# Antibody mutations against a bacterial nucleoside 2-deoxyribosyltransferase

The target is a nucleoside 2-deoxyribosyltransferase from bacteria. The site spans its N-terminus, a helix with the loop that follows it, and the C-terminal helix and acidic tail. Nothing here is tested at the bench: all structures and effects on binding are model predictions.

Target sequence: MAKNKVIYLSGPIMDEHLGEARAWREKAKELLRGEFKLLDPMRRKFEDHQVDSSNEIVEFDLQDIRDADIILVNYNKPSIGTSMEVFYAAHNLGKFVVAFSPFEFKDCSPWMVRYCTKILPSLESSCSYIINHFSSDIDRYE

Starting antibody Fv: VH: EVQLVESGGGLVQPGGSLRLSCAASGFTLDIYSDHWVRQAPGKGLEWVARISTLLSVIRYADSVKGRFTISADTSKNTAYLQMNSLRAEDTAVYYCSRAEGRLGHAMDVWGQGTLVTVSS VL: DIQMTQSPSSLSASVGDRVTITCRASQDIDDNLAWYQQKPGKAPKLLIYSADKLHSGVPSRFSGSRSGTDFTLTISSLQPEDFATYYCQQYNNGRVTFGQGTKVEIK

Residues are numbered sequentially along each chain, not by an antibody scheme. Antibody residues are marked heavy or light, and unmarked residues belong to the target. Each mutant is built on and compared with the baseline, the best design so far.

## Around Gly34 and Glu35

Heavy Ser52Arg with light Leu33Phe makes the modelled interaction stronger. In CDR-H2, heavy Ser52 has no lasting contact, whereas arginine reaches far enough to hydrogen-bond to the Leu31 backbone and form a salt bridge with Glu35, which heavy Arg50 gives up. Light Asp31 also gains a salt bridge with Arg33. Light position 33 stays off the target, so the arginine is the likelier cause, though it is not tested alone. Both mutations enter the baseline.

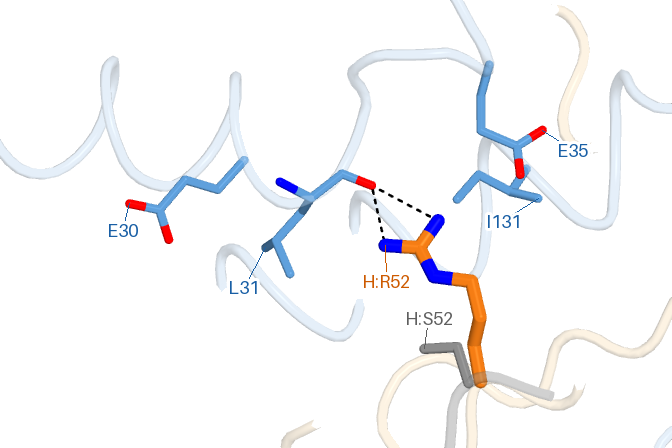
Heavy Ser52Arg beside Glu30, Leu31, Glu35 and Ile131, with the old side chain gray, the new one orange and target residues blue. Each close-up shows one of several predicted models, with close polar atoms joined by dashes; some don't hold up in repeat predictions, and the text doesn't count them.

Heavy His105Ala with light Asn93Leu is predicted to be helpful. The alanine drops the histidine's contacts with Arg33 and the Glu30 backbone. In CDR-L3, leucine keeps the asparagine's backbone hydrogen bond with Gly34 and adds packing against Ala2 and Asn4. That nonpolar cover for the N-terminus may outweigh the loss, and the pair is carried forward.

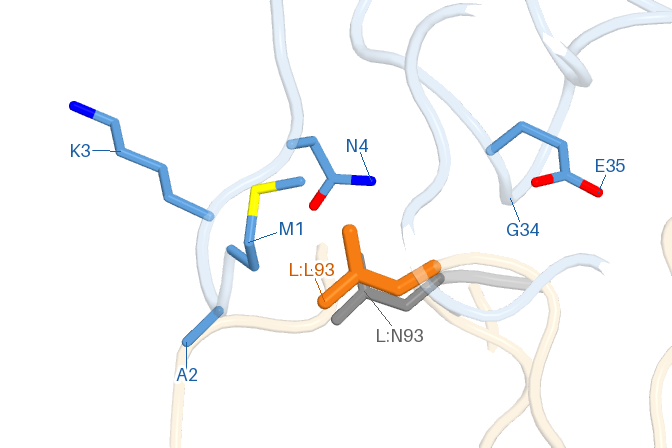
Light Asn93Leu with Met1, Ala2, Lys3, Asn4, Gly34 and Glu35.

## The heavy-chain loops

With heavy Ile51Met and heavy Leu54Phe, the modelled interaction gets much weaker. Methionine lies against Tyr141 as isoleucine does, and phenylalanine adds Leu31 to the leucine's contact with Glu124. Next door, however, heavy Leu55 leaves Glu124 and heavy Ser56 loses a backbone hydrogen bond to Asn132. The ring may displace the tip of CDR-H2.

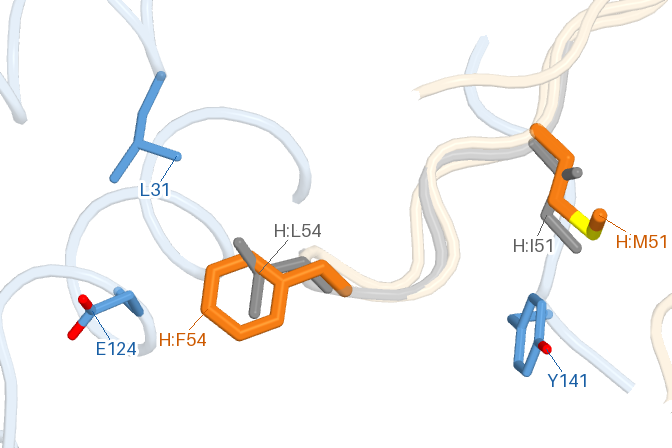
Heavy Leu54Phe and Ile51Met near Leu31, Glu124 and Tyr141.

Heavy Gly101Leu plus light Tyr91Gly is predicted to be very harmful. The CDR-H3 leucine only grazes Lys27, Glu30, Leu31 and Arg33, little more than glycine does, and light position 91 merely brushes Gly34 either way. These contacts explain little. Adding a side chain to one loop and removing a ring from another may disturb their shapes.

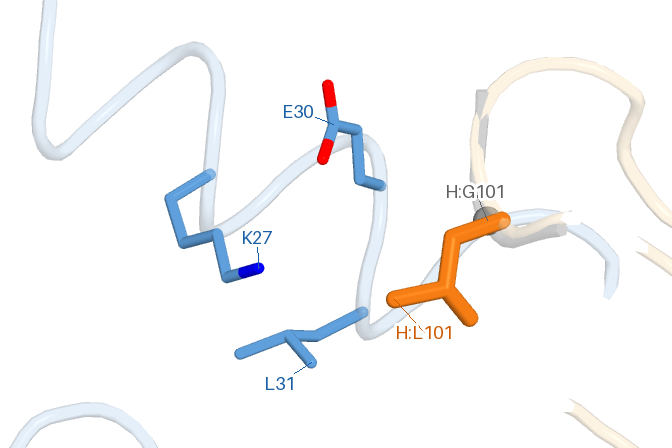
Heavy Gly101Leu facing Lys27, Glu30 and Leu31.

A much weaker modelled interaction follows from heavy Ile58Arg and heavy Arg59His, and the antibody can no longer be placed reliably. In the baseline, heavy Ile58 pairs backbone to backbone with Asp139 and rests against Tyr141. Heavy Arg59 forms salt bridges with Glu35 and Asp137, hydrogen-bonds to Ser135 and touches Ile138. Histidine, shorter and mostly neutral, is unlikely to span that acidic patch.

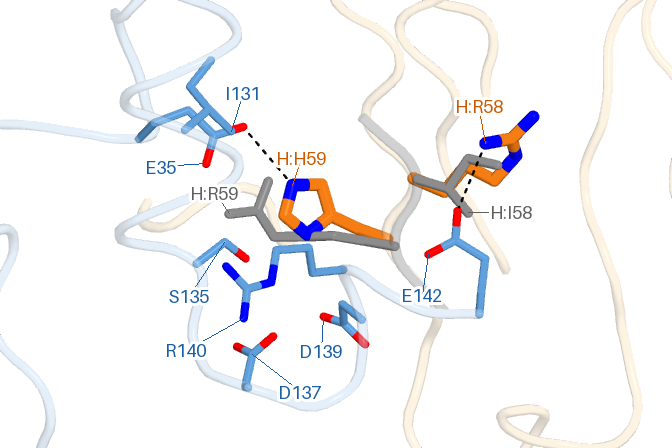
Heavy Arg59His and Ile58Arg with Glu35, Ile131, Ser135, Asp137, Asp139, Arg140 and Glu142.

## Arg33 and the neighbouring helices

Combining heavy Leu29Ala, heavy Ala99Ser and light Ser50Asn strengthens the modelled interaction. In CDR-L2, the longer asparagine lies against Arg33 and hydrogen-bonds to it, where serine makes no lasting contact. Neither heavy position engages the target, but heavy Ile31 now settles against Lys27, Glu30 and Leu31, perhaps because the smaller heavy Ala29 lets CDR-H1 shift. The credit cannot be divided, and all three mutations join the baseline.

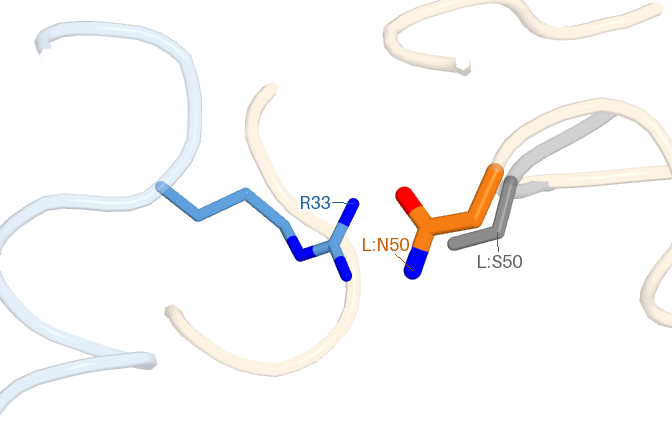
Light Ser50Asn next to Arg33.

Heavy Leu55Asp, heavy Ser56Phe and light Arg95Lys together are predicted to be harmful. Aspartate hydrogen-bonds to Ser128 but gives up the leucine's hydrophobic contact with Leu31. Phenylalanine touches Tyr141, as serine already does. The shorter lysine fails to keep the arginine's salt bridge with Asp137, and heavy Arg52 loses its own with Glu35. Both packing and charge pairing appear to suffer.

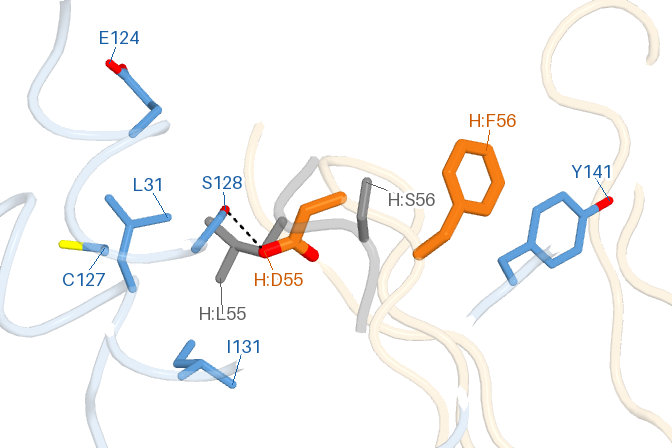
Heavy Leu55Asp and Ser56Phe among Leu31, Glu124, Cys127, Ser128, Ile131 and Tyr141.

The modelled interaction is essentially unchanged by heavy Gly104Ser with light Asn50Gly. Light position 50 lets go of Arg33, while heavy Ser104 leans against that residue and hydrogen-bonds to its backbone, where glycine hardly reaches. One contact may compensate for the other. The baseline stays as it is.

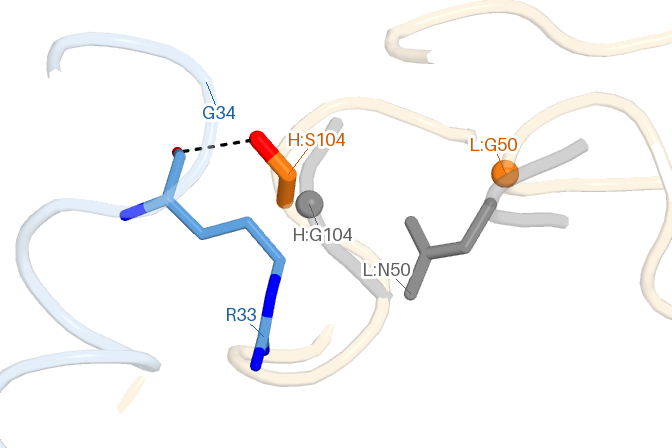
Heavy Gly104Ser and light Asn50Gly around Arg33 and Gly34.

## The CDR-H2 face and its flanks

Heavy Leu54Phe with heavy Leu55Met makes the modelled interaction far weaker. The ring moves off Glu124 onto Leu31, Cys127, Ser128 and Ile131, while methionine leaves Leu31 for Ile131 and Tyr141 and loses the backbone hydrogen bond to Ser128. Heavy Val57 parts from Ile131, and heavy Arg52 from Glu35. Both mutants carrying heavy Phe54 fare badly, suggesting that its bulk comes at its neighbours' expense.

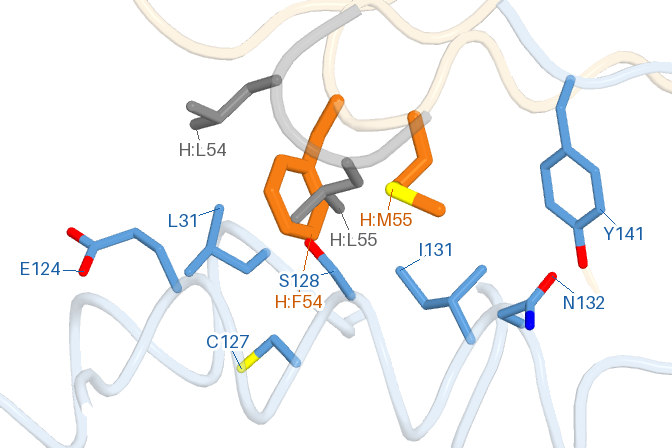
Heavy Leu55Met and Leu54Phe with Leu31, Glu124, Cys127, Ser128, Ile131, Asn132 and Tyr141.

The mutant with heavy Ile31Arg, heavy Arg59Leu and light Leu93Tyr has a much weaker modelled interaction. Heavy Arg31 gains a salt bridge with Glu30 but sits near the like charge of Lys27. Light Tyr93 trades Ala2 packing for hydrogen bonds to the Lys3 and Asn4 backbone. Heavy Leu59 keeps only Ile138, and light Arg95 also releases Asp137. Leaving the acidic patch poorly paired is a plausible main cost.

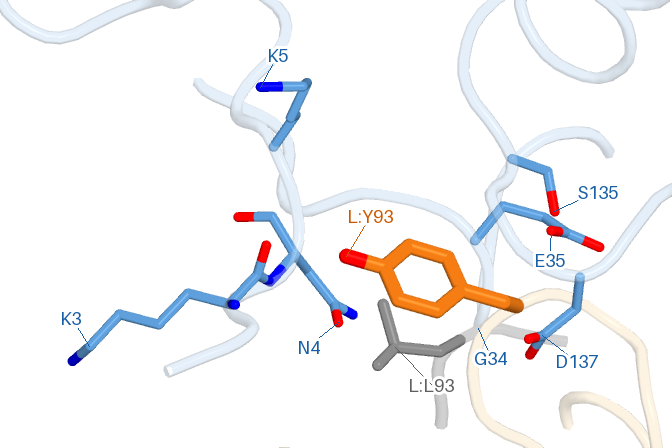
Light Leu93Tyr with Lys3, Asn4, Lys5, Gly34, Glu35, Ser135 and Asp137.

Heavy Val57Gly, light Asn50Asp and light Arg95Lys are predicted to be severely harmful, leaving the position of the antibody uncertain. Glycine removes the side chain that sits against Ile131 and Ile138, and lysine again replaces a partner of Asp137. Aspartate could in principle suit Arg33 as asparagine does, but no new contacts can be read.

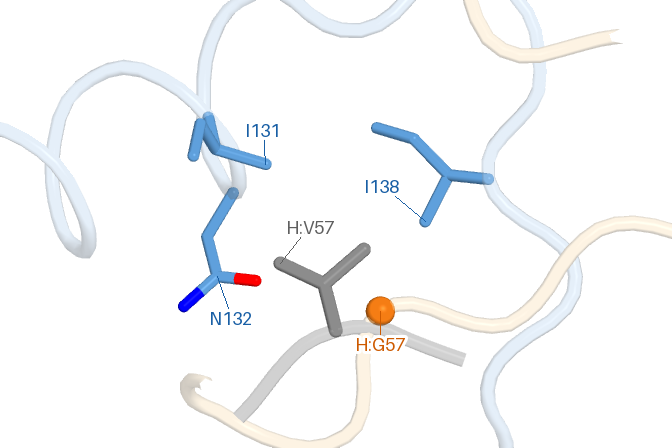
Heavy Val57Gly beside Ile131, Asn132 and Ile138.

The modelled interaction weakens sharply with heavy Ser56Trp, heavy Gly101Gln and heavy Leu103His. Tryptophan retains the Tyr141 contact, glutamine adds hydrogen bonds to the Glu30 and Arg33 backbone, and heavy position 103 remains off the target. Heavy Arg102 loses its contact with Glu30, which hardly explains so large a drop. As with heavy Leu101, CDR-H3 may need the flexibility of glycine.

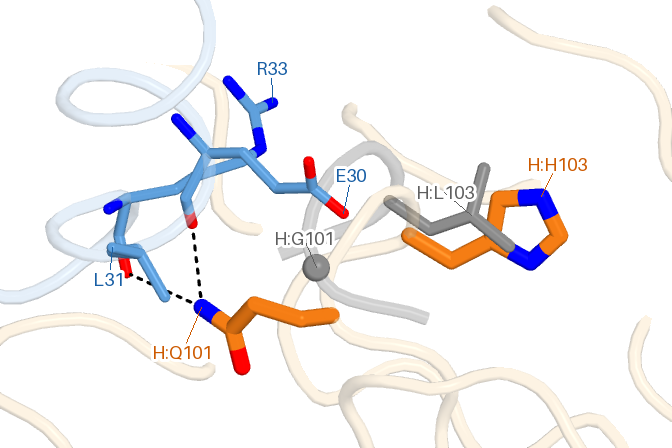
Heavy Gly101Gln and Leu103His near Glu30, Leu31 and Arg33.

## The C-terminal helix and tail

Heavy Leu55Ile with heavy Arg59Phe is predicted to be very harmful. Isoleucine keeps the Ser128 contacts but exchanges Leu31 for Glu124. Phenylalanine lies against Asp137 and Ile138 without the arginine's salt bridges or Ser135 hydrogen bond, and heavy Arg52 loses Glu35 too. A ring can evidently occupy this space, but it cannot balance the carboxylates.

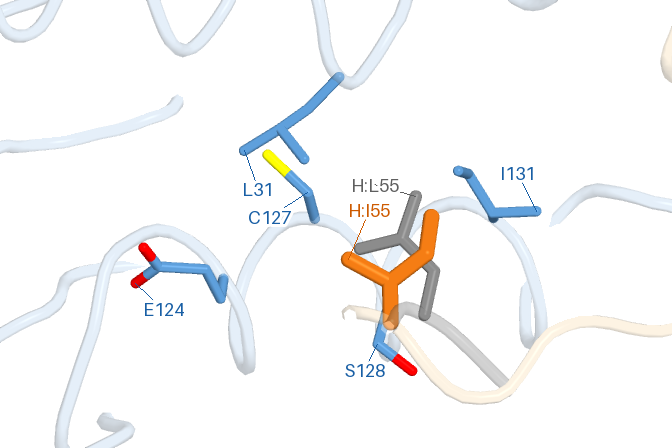
Heavy Leu55Ile with Leu31, Glu124, Cys127, Ser128 and Ile131.

Heavy Ser56Thr and light Leu93Pro give a weaker modelled interaction. Threonine swaps the Tyr141 contact for a hydrogen bond to Ser128. Proline loses the leucine's packing against Ala2 and Asn4, along with the Gly34 backbone bond. Its rigid ring and missing amide hydrogen may reshape CDR-L3, since light Arg95 also loses its salt bridge with Asp137.

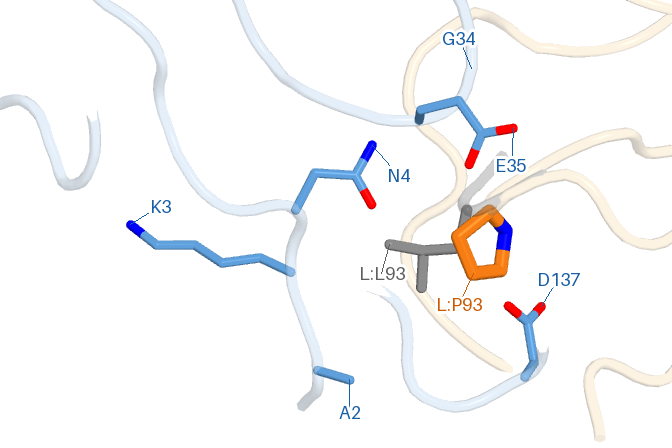
Light Leu93Pro near Ala2, Lys3, Asn4, Gly34, Glu35 and Asp137.

For heavy Val57Asn with heavy Arg59His, the prediction is harmful. Asparagine hydrogen-bonds to Asn132 but abandons Ile131 and Ile138. Histidine touches Asp137 and Ile138 and bonds to the Asp137 backbone, without the arginine's salt bridges. These hydrogen bonds seem a poor exchange for hydrophobic packing and charge pairing.

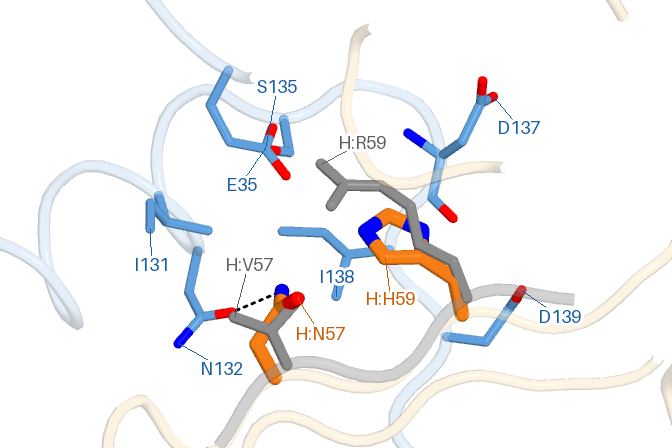
Heavy Arg59His and Val57Asn with Glu35, Ile131, Asn132, Ser135, Asp137, Ile138 and Asp139.

## The whole interface

The best design carries heavy Leu29Ala, Ser52Arg, Ala99Ser and His105Ala, with light Leu33Phe, Ser50Asn and Asn93Leu. Its modelled interaction is much stronger than that of the starting antibody, and its interface is predicted with confidence.

Final antibody Fv: VH: EVQLVESGGGLVQPGGSLRLSCAASGFTADIYSDHWVRQAPGKGLEWVARIRTLLSVIRYADSVKGRFTISADTSKNTAYLQMNSLRAEDTAVYYCSRSEGRLGAAMDVWGQGTLVTVSS VL: DIQMTQSPSSLSASVGDRVTITCRASQDIDDNFAWYQQKPGKAPKLLIYNADKLHSGVPSRFSGSRSGTDFTLTISSLQPEDFATYYCQQYNLGRVTFGQGTKVEIK

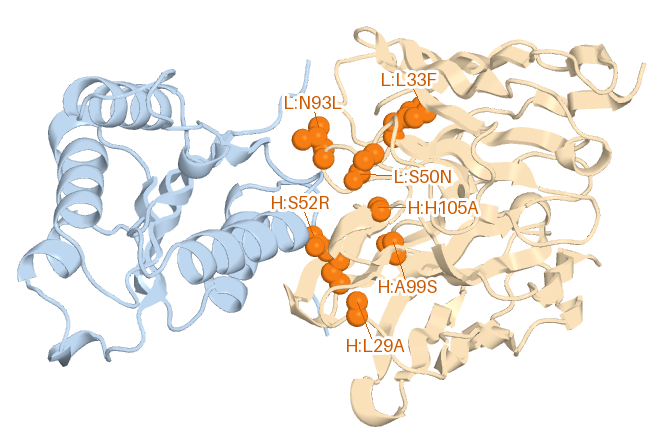
The final complex, with the target pale blue, the antibody pale orange and side chains that differ from the start as orange spheres.

The predictions favor long, positive side chains facing Glu35 and Asp137, supplied by heavy Arg52, heavy Arg59 and light Arg95. Beside them, they favor medium-sized aliphatic residues: heavy Ile31 and Leu55 on Leu31, heavy Leu54 by Glu124, and heavy Val57 on Ile131 and Ile138. Heavy Ile58 and Lys65 hold Asp139 through backbone pairing and charge. Light Leu93 covers the N-terminus while its backbone bonds to Gly34. Arg33 takes acidic or polar partners, here light Asp31 and Asn50, though the asparagine appears replaceable by a heavy-chain contact.

Because the mutations come in groups, the cautions are inferences. The predictions disfavor replacing heavy Arg59, shortening light Arg95 to lysine, putting rings at heavy positions 54 or 56, changing heavy Leu55 or Val57, adding a side chain at heavy Gly101, and placing proline at light position 93. New contacts tend not to pay when they cost the existing salt bridges or the close fit of CDR-H2.